User: The target is a Paenibacillus AraC-type arabinose-binding/dimerisation domain-containing protein.

Target sequence: MNFHQLIPLVPLIDHIQTGSSSVAIESSPAKYQLIIVRQGHLTLNWDGHEPIICSQAYACHPDQGDYTLQVPRTKTVDYVIITYTMLPLEHIWTLQGHLTTLSEIKIHYMLD

Starting nanobody, numbered sequentially: DVQLVESGGGLVQAGGSLGLSCAASGTIDNLYGMGWYRQAPGKQREMVATSYSNGRLKYADSAKGRFTISRDNAKNTVYLQMNSLKPEDTAVYYCNYAKRVTEGIAEIYWGQGTQVTVSS

In silico complex, binder last:
Amino acid sequence: MNFHQLIPLVPLIDHIQTGSSSVAIESSPAKYQLIIVRQGHLTLNWDGHEPIICSQAYACHPDQGDYTLQVPRTKTVDYVIITYTMLPLEHIWTLQGHLTTLSEIKIHYMLD
Amino acid sequence: DVQLVESGGGLVQAGGSLGLSCAASGTIDNLYGMGWYRQAPGKQREMVATSYSNGRLKYADSAKGRFTISRDNAKNTVYLQMNSLKPEDTAVYYCNYAKRVTEGIAEIYWGQGTQVTVSS
């Protein structure tokens, strides 16, 4: 019986931040973010990488490093940043990228 | 809350040098970092150099070896010395002040920008 079959994964929400302005986000080991855009669109910028345009939801992985969330200067943006930890910490959690279909069900579950 | 005044932009020939400065005023607290971003026409705003409150410096690959960021904490001022300028460095350069609001997250205040134009 392997280790993964015996240990359930539990998300623990550290912080929920709402906002409409640009922010800088410092990466930390085992700290994950879900970026949920409620109105408008924004970009996620990692140094040395193409900007990612997000109009729905994006899962940030700490291995991506520090980034900025940048909002357009002339448009209204409303977003939520959910910072969470997955337990047990030794388990590999790989969720990363746009969340536009099946992951929307998971996001709704986490917010409720 | 935080106001930023940039200066030093202008027109310079390729291979030349230019120094930028940016003074912060207002509610100066909870500094995470001050830095310089740039935006060329039709492109996204990109980091050039950042001076963090803990003394760490970070440079974009395109800036390494040519640009030097420094900060005077007594004047709440950040500087960018740009050497060996290339036409691709042409952009509006924005100063920022990142103010920590919670662990790991800082709100970014932007200046109005200063134009740097490098002619060939």

Model: All structures and effects here are computed, from comparisons of predicted interfaces, rather than measured.

User: The binder's CDR3 residue Ile108 makes a backbone hydrogen bond with target Ser22 and packs against Ser22, Val23, Ala24 and Thr68. Would Ile108Leu hurt its grip?

Model: No, predicted binding improves greatly, making this the best design so far. Leucine keeps those contacts, perhaps fitting better because it branches farther from the backbone. Binder Arg56 and Lys58 gain salt bridges to target Glu26 and Asp66, respectively, though some packing is lost elsewhere.

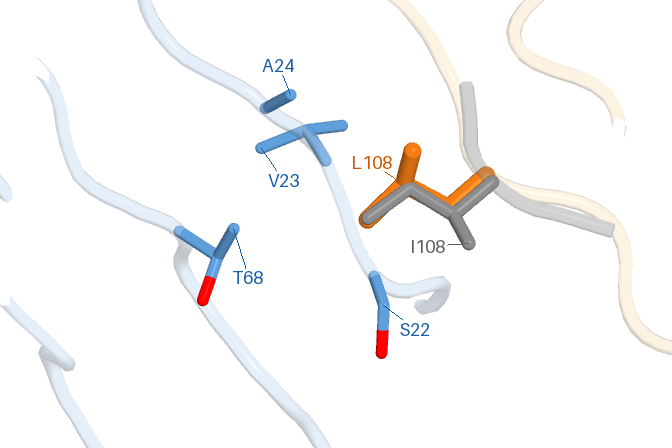
Ile108Leu beside target Ser22, Val23, Ala24 and Thr68, with the old side chain gray, the new orange and target residues blue. These views use one predicted model apiece and draw its polar contacts as dashes; some don't hold up in repeat predictions, and the text doesn't count them.

User: Tyr32, in CDR1, now hydrogen-bonds to target Glu26. Judge Tyr32Arg: does binding drop?

Model: No, it is predicted to hold steady, so tyrosine stays. Arginine forms a salt bridge with Glu26, apparently an even trade.

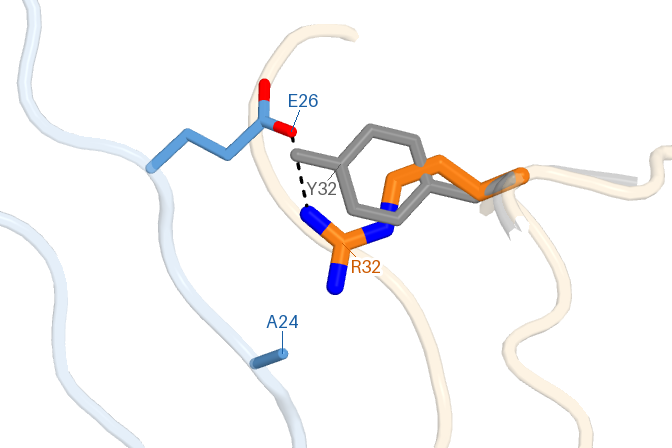
Tyr32Arg beside target Ala24 and Glu26.

User: Ile105, in CDR3, rests against target Val23. What happens to affinity with Ile105Val?

Model: Predicted affinity falls sharply. Valine touches target Gln17, Val23 and Ile25, so lost contacts don't explain it. The shorter side chain may fit less snugly.

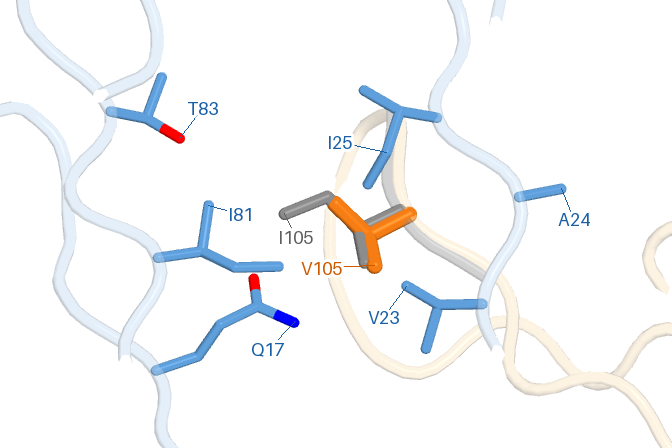
Ile105Val beside target Gln17, Val23, Ala24, Ile25, Ile81 and Thr83.

User: Leu108 lies against target Ser22, Val23, Ala24 and Thr68. Would Leu108Phe bind less well than the best design so far?

Model: Yes, far less well in the prediction, which finds no reliable binding arrangement. The ring may be too bulky.

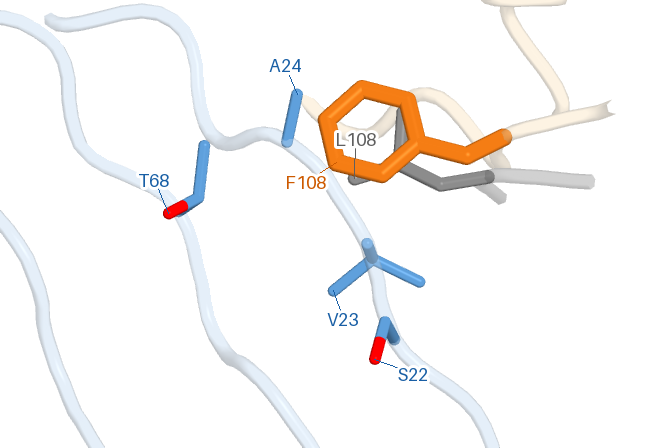
Leu108Phe beside target Ser22, Val23, Ala24 and Thr68.

User: Assess whether Tyr32Ile, at the hydrogen bond to target Glu26, damages binding.

Model: It does; predicted binding suffers badly, and the binder's placement becomes uncertain. A short, branched hydrocarbon probably makes a poor neighbor for that carboxylate.

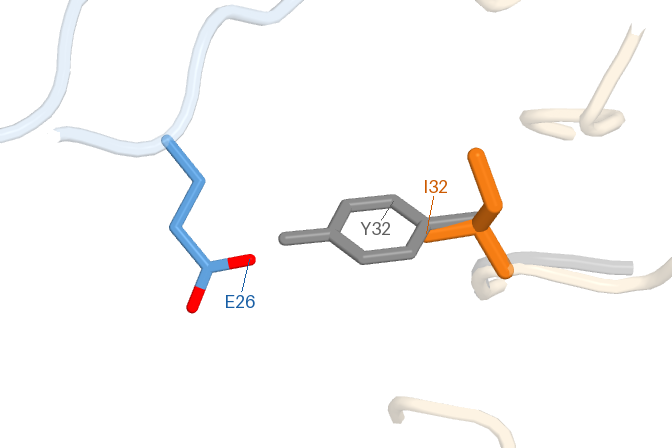
Tyr32Ile laid onto the earlier design's pose, beside target Glu26.

User: Ala106, in CDR3, pairs its backbone with target Ala24. Would Ala106Trp hurt the grip?

Model: Yes, it is expected to weaken binding greatly, with no dependable pose. Such a large ring may keep the backbones apart.

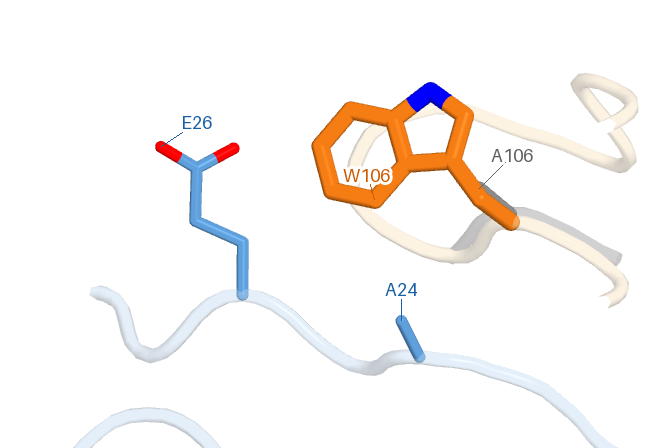
Ala106Trp beside target Ala24 and Glu26.

User: Lys58, in CDR2, forms a salt bridge with target Asp66. Judge Lys58Ile: does binding drop?

Model: Yes, computed binding drops steeply, and the complex is poorly defined. Isoleucine cannot pair with aspartate, which suggests the charge matters.

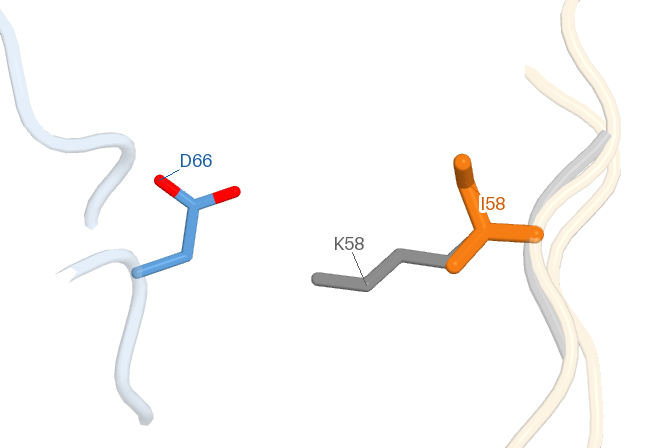
Lys58Ile laid onto the earlier design's pose, beside target Asp66.

User: Gly104, in CDR3, hydrogen-bonds to target Glu26, backbone to backbone. What happens to affinity with Gly104Phe?

Model: Predicted affinity falls. Phenylalanine keeps the bond and reaches target Ser28, Lys31 and Thr83. Other contacts form too, but binder Lys58 loses its salt bridge, so fitting the ring may shift the binder.

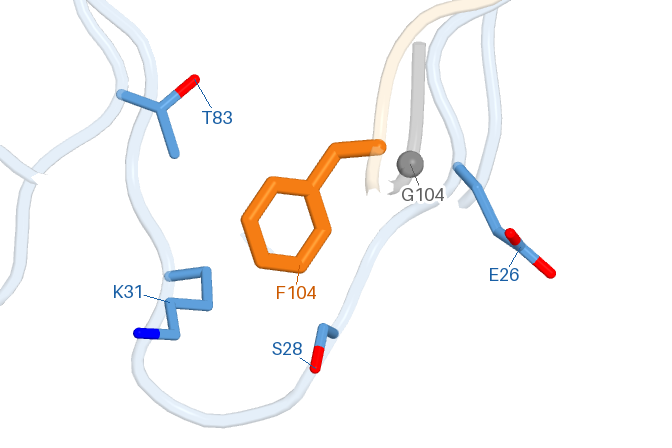
Gly104Phe beside target Glu26, Ser28, Lys31 and Thr83.

User: Would Tyr32Leu, replacing the tyrosine bonded to target Glu26, bind less well than the best design so far?

Model: Yes, it is predicted to bind far less well. Leucine makes no consistent contact with the target, so it may be unable to bridge the gap.

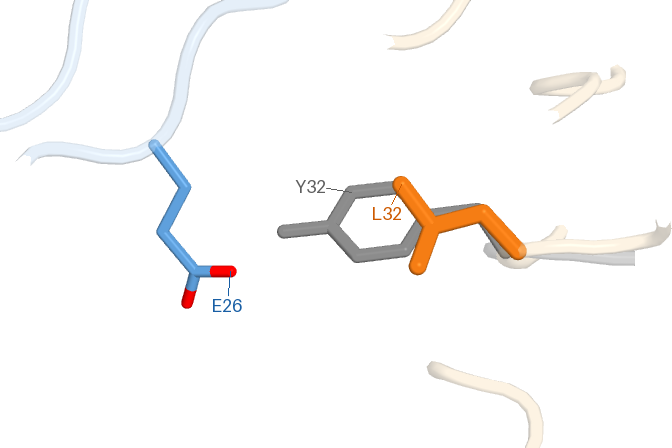
Tyr32Leu beside target Glu26.

User: Assess whether Ile105Thr, next to target Val23, damages binding.

Model: It does; modelled binding suffers, though less than with valine. Threonine touches target Gln17, Val23 and Ile25, while binder Thr102 loses contact with target His15. A new hydrogen bond from threonine to Gln17 may partly offset its smaller size.

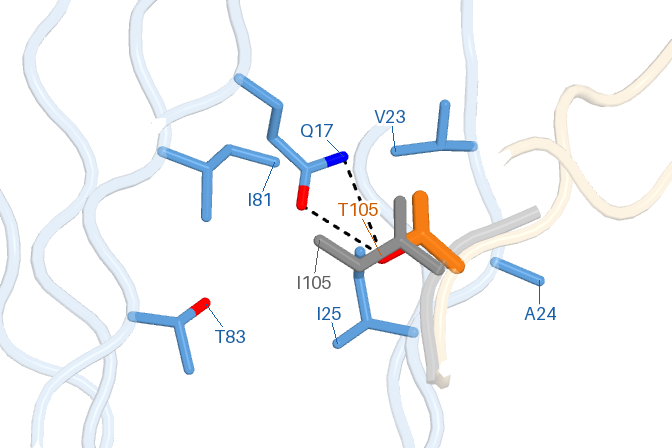
Ile105Thr beside target Gln17, Val23, Ala24, Ile25, Ile81 and Thr83.

User: Arg56, in CDR2, forms a salt bridge with target Glu26. Would Arg56Tyr hurt the grip?

Model: Yes, predicted binding weakens greatly, and no trustworthy pose emerges. Losing the positive charge beside Glu26 is a likely cause.

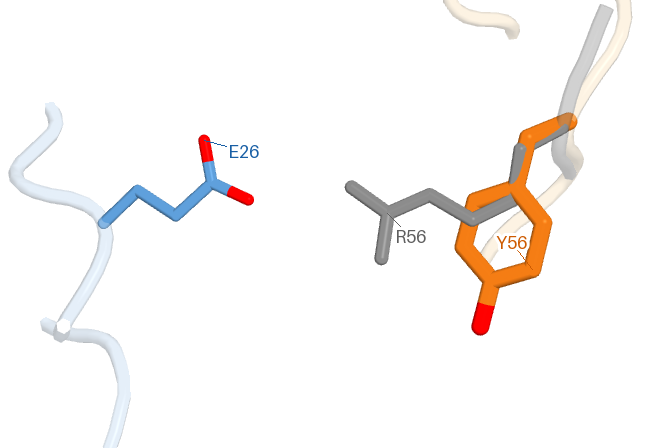
Arg56Tyr laid onto the earlier design's pose, beside target Glu26.

User: Judge Tyr32Phe, which removes the hydroxyl from the residue bonded to target Glu26: does binding drop?

Model: No, it holds steady in the prediction, and tyrosine stays. Phenylalanine only grazes Glu26, so the hydrogen bond seems dispensable. Since isoleucine and leucine fare poorly, reach or shape may matter more.

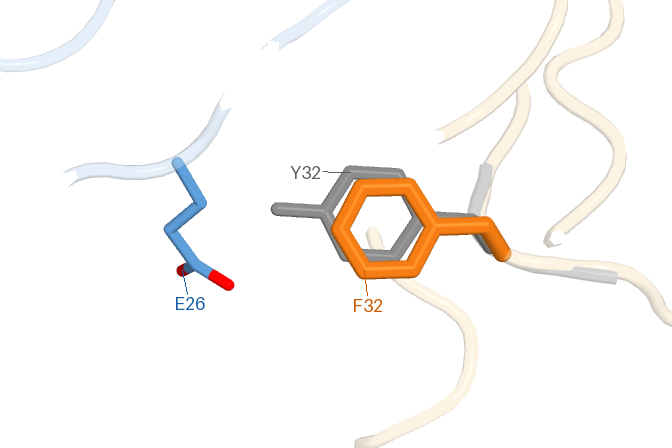
Tyr32Phe beside target Glu26.

User: Ala98, in CDR3, has no consistent contact with the target. What happens to affinity with Ala98Glu?

Model: Predicted affinity rises, and Ile108Leu+Ala98Glu becomes the best design so far. Glutamate merely brushes target Ala24, while binder Tyr32 regains packing against target Glu26. These contacts explain little, so the effect may be indirect.

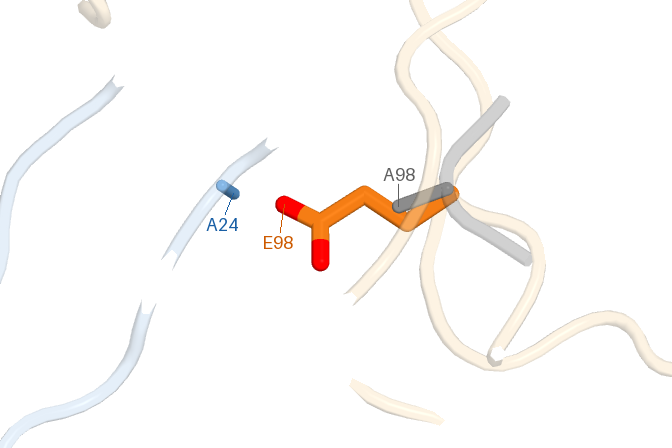
Ala98Glu beside target Ala24.

User: Leu108 still contacts target Ser22, Val23, Ala24 and Thr68. Would Leu108Thr bind less well than this design?

Model: Yes, far less well by prediction, with no settled placement. Small, polar threonine probably covers this patch poorly.

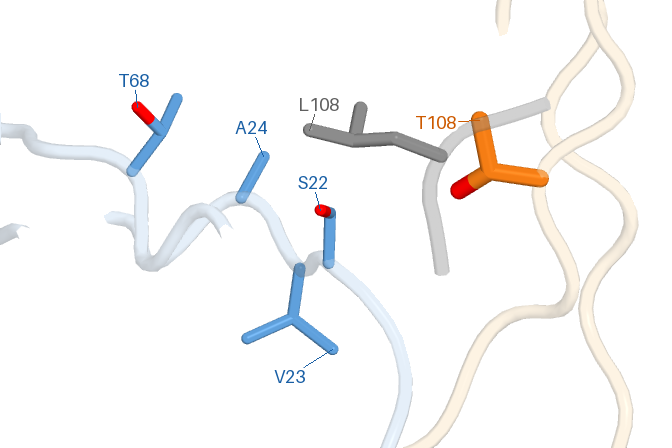
Leu108Thr laid onto the earlier design's pose, beside target Ser22, Val23, Ala24 and Thr68.

User: Ile105 now touches target Val23 and Ile81. Assess whether Ile105Tyr damages binding.

Model: It does; computed binding suffers badly. Tyrosine meets target Gln17, Ile25 and Ile81 but leaves Val23, and binder Glu107 loses its hydrogen bond to target Ser21. The ring may displace the loop.

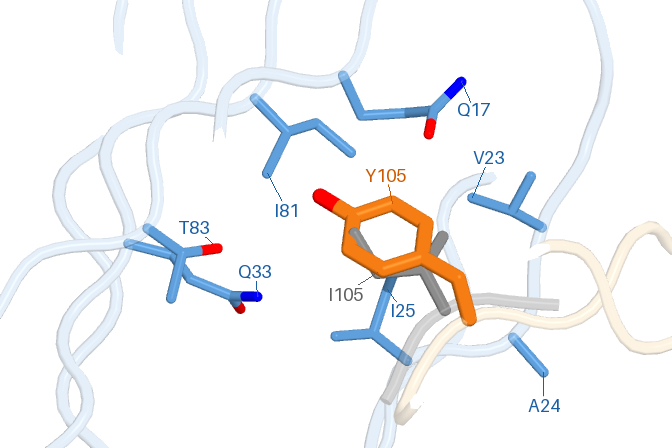
Ile105Tyr beside target Gln17, Val23, Ala24, Ile25, Gln33, Ile81 and Thr83.

User: Would Leu108Ile, restoring the original residue against target Ser22, Val23, Ala24 and Thr68, hurt the grip?

Model: Yes, it is predicted to weaken binding. Isoleucine keeps the backbone bond but misses Thr68, and binder Tyr32 and Asp61 also lose contacts. Isoleucine does reach Thr68 in the starting design, so overall shape is the likelier explanation.

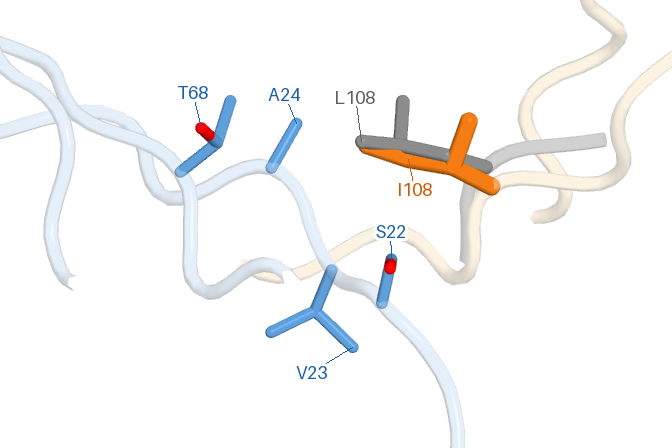
Leu108Ile beside target Ser22, Val23, Ala24 and Thr68.

User: Judge Leu108Phe at that same patch, now with Glu98 present: does binding drop?

Model: Yes, predicted binding again drops steeply, without a reliable pose. The ring seems to fit poorly in either background.

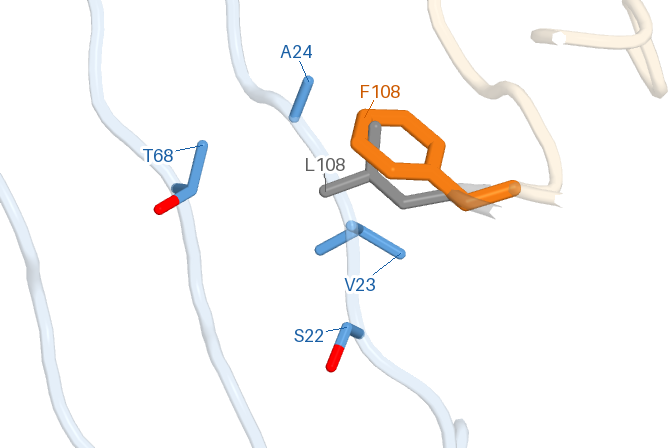
Leu108Phe laid onto the earlier design's pose, beside target Ser22, Val23, Ala24 and Thr68.

User: Tyr32 now both packs against and hydrogen-bonds to target Glu26. What happens to affinity with Tyr32Arg in this background?

Model: Predicted affinity rises, and the mutation is kept. Arginine lies against Glu26, forms a salt bridge with it and hydrogen-bonds to the backbone of target Ala24. The same mutation is neutral without Glu98, so that glutamate may help orient the arginine.

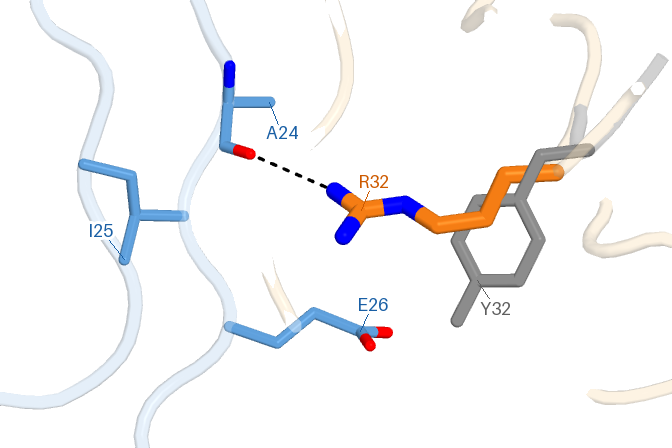
Tyr32Arg beside target Ala24, Ile25 and Glu26.

User: Which design is best overall, and what does this target want?

Model: Ile108Leu+Ala98Glu+Tyr32Arg is best, with a confidently modelled interface and far better predicted binding than the start.

Final sequence: DVQLVESGGGLVQAGGSLGLSCAASGTIDNLRGMGWYRQAPGKQREMVATSYSNGRLKYADSAKGRFTISRDNAKNTVYLQMNSLKPEDTAVYYCNYEKRVTEGIAELYWGQGTQVTVSS

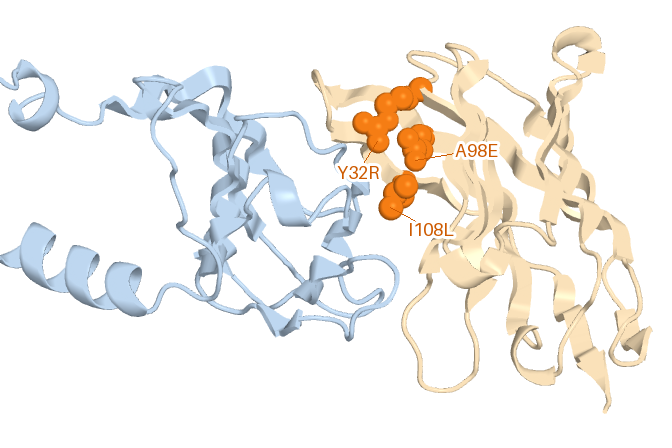
The final complex, with the target pale blue, the binder pale orange and side chains that differ from the start as orange spheres.

The predictions favor a CDR3 that runs alongside the target like an extra strand, with binder Gly104, Ala106 and Leu108 making backbone bonds to target Glu26, Ala24 and Ser22, respectively. They favor staying small at binder positions 104 and 106, leucine at 108, and isoleucine at 105, which ends up against target His15, Val23, Ile25 and Ile81. Aromatic rings are disfavored at all four positions, as are the smaller residues tried at 105 and 108.

Around this core, they favor positive charges facing the target's acids: binder Arg56 at Glu26, Lys58 at Asp66, and Arg32 at Glu26 when binder Glu98 is present. Tyrosine or phenylalanine is tolerated at binder position 32, but the predictions argue against leucine or isoleucine there, and against removing the charge at 56 or 58.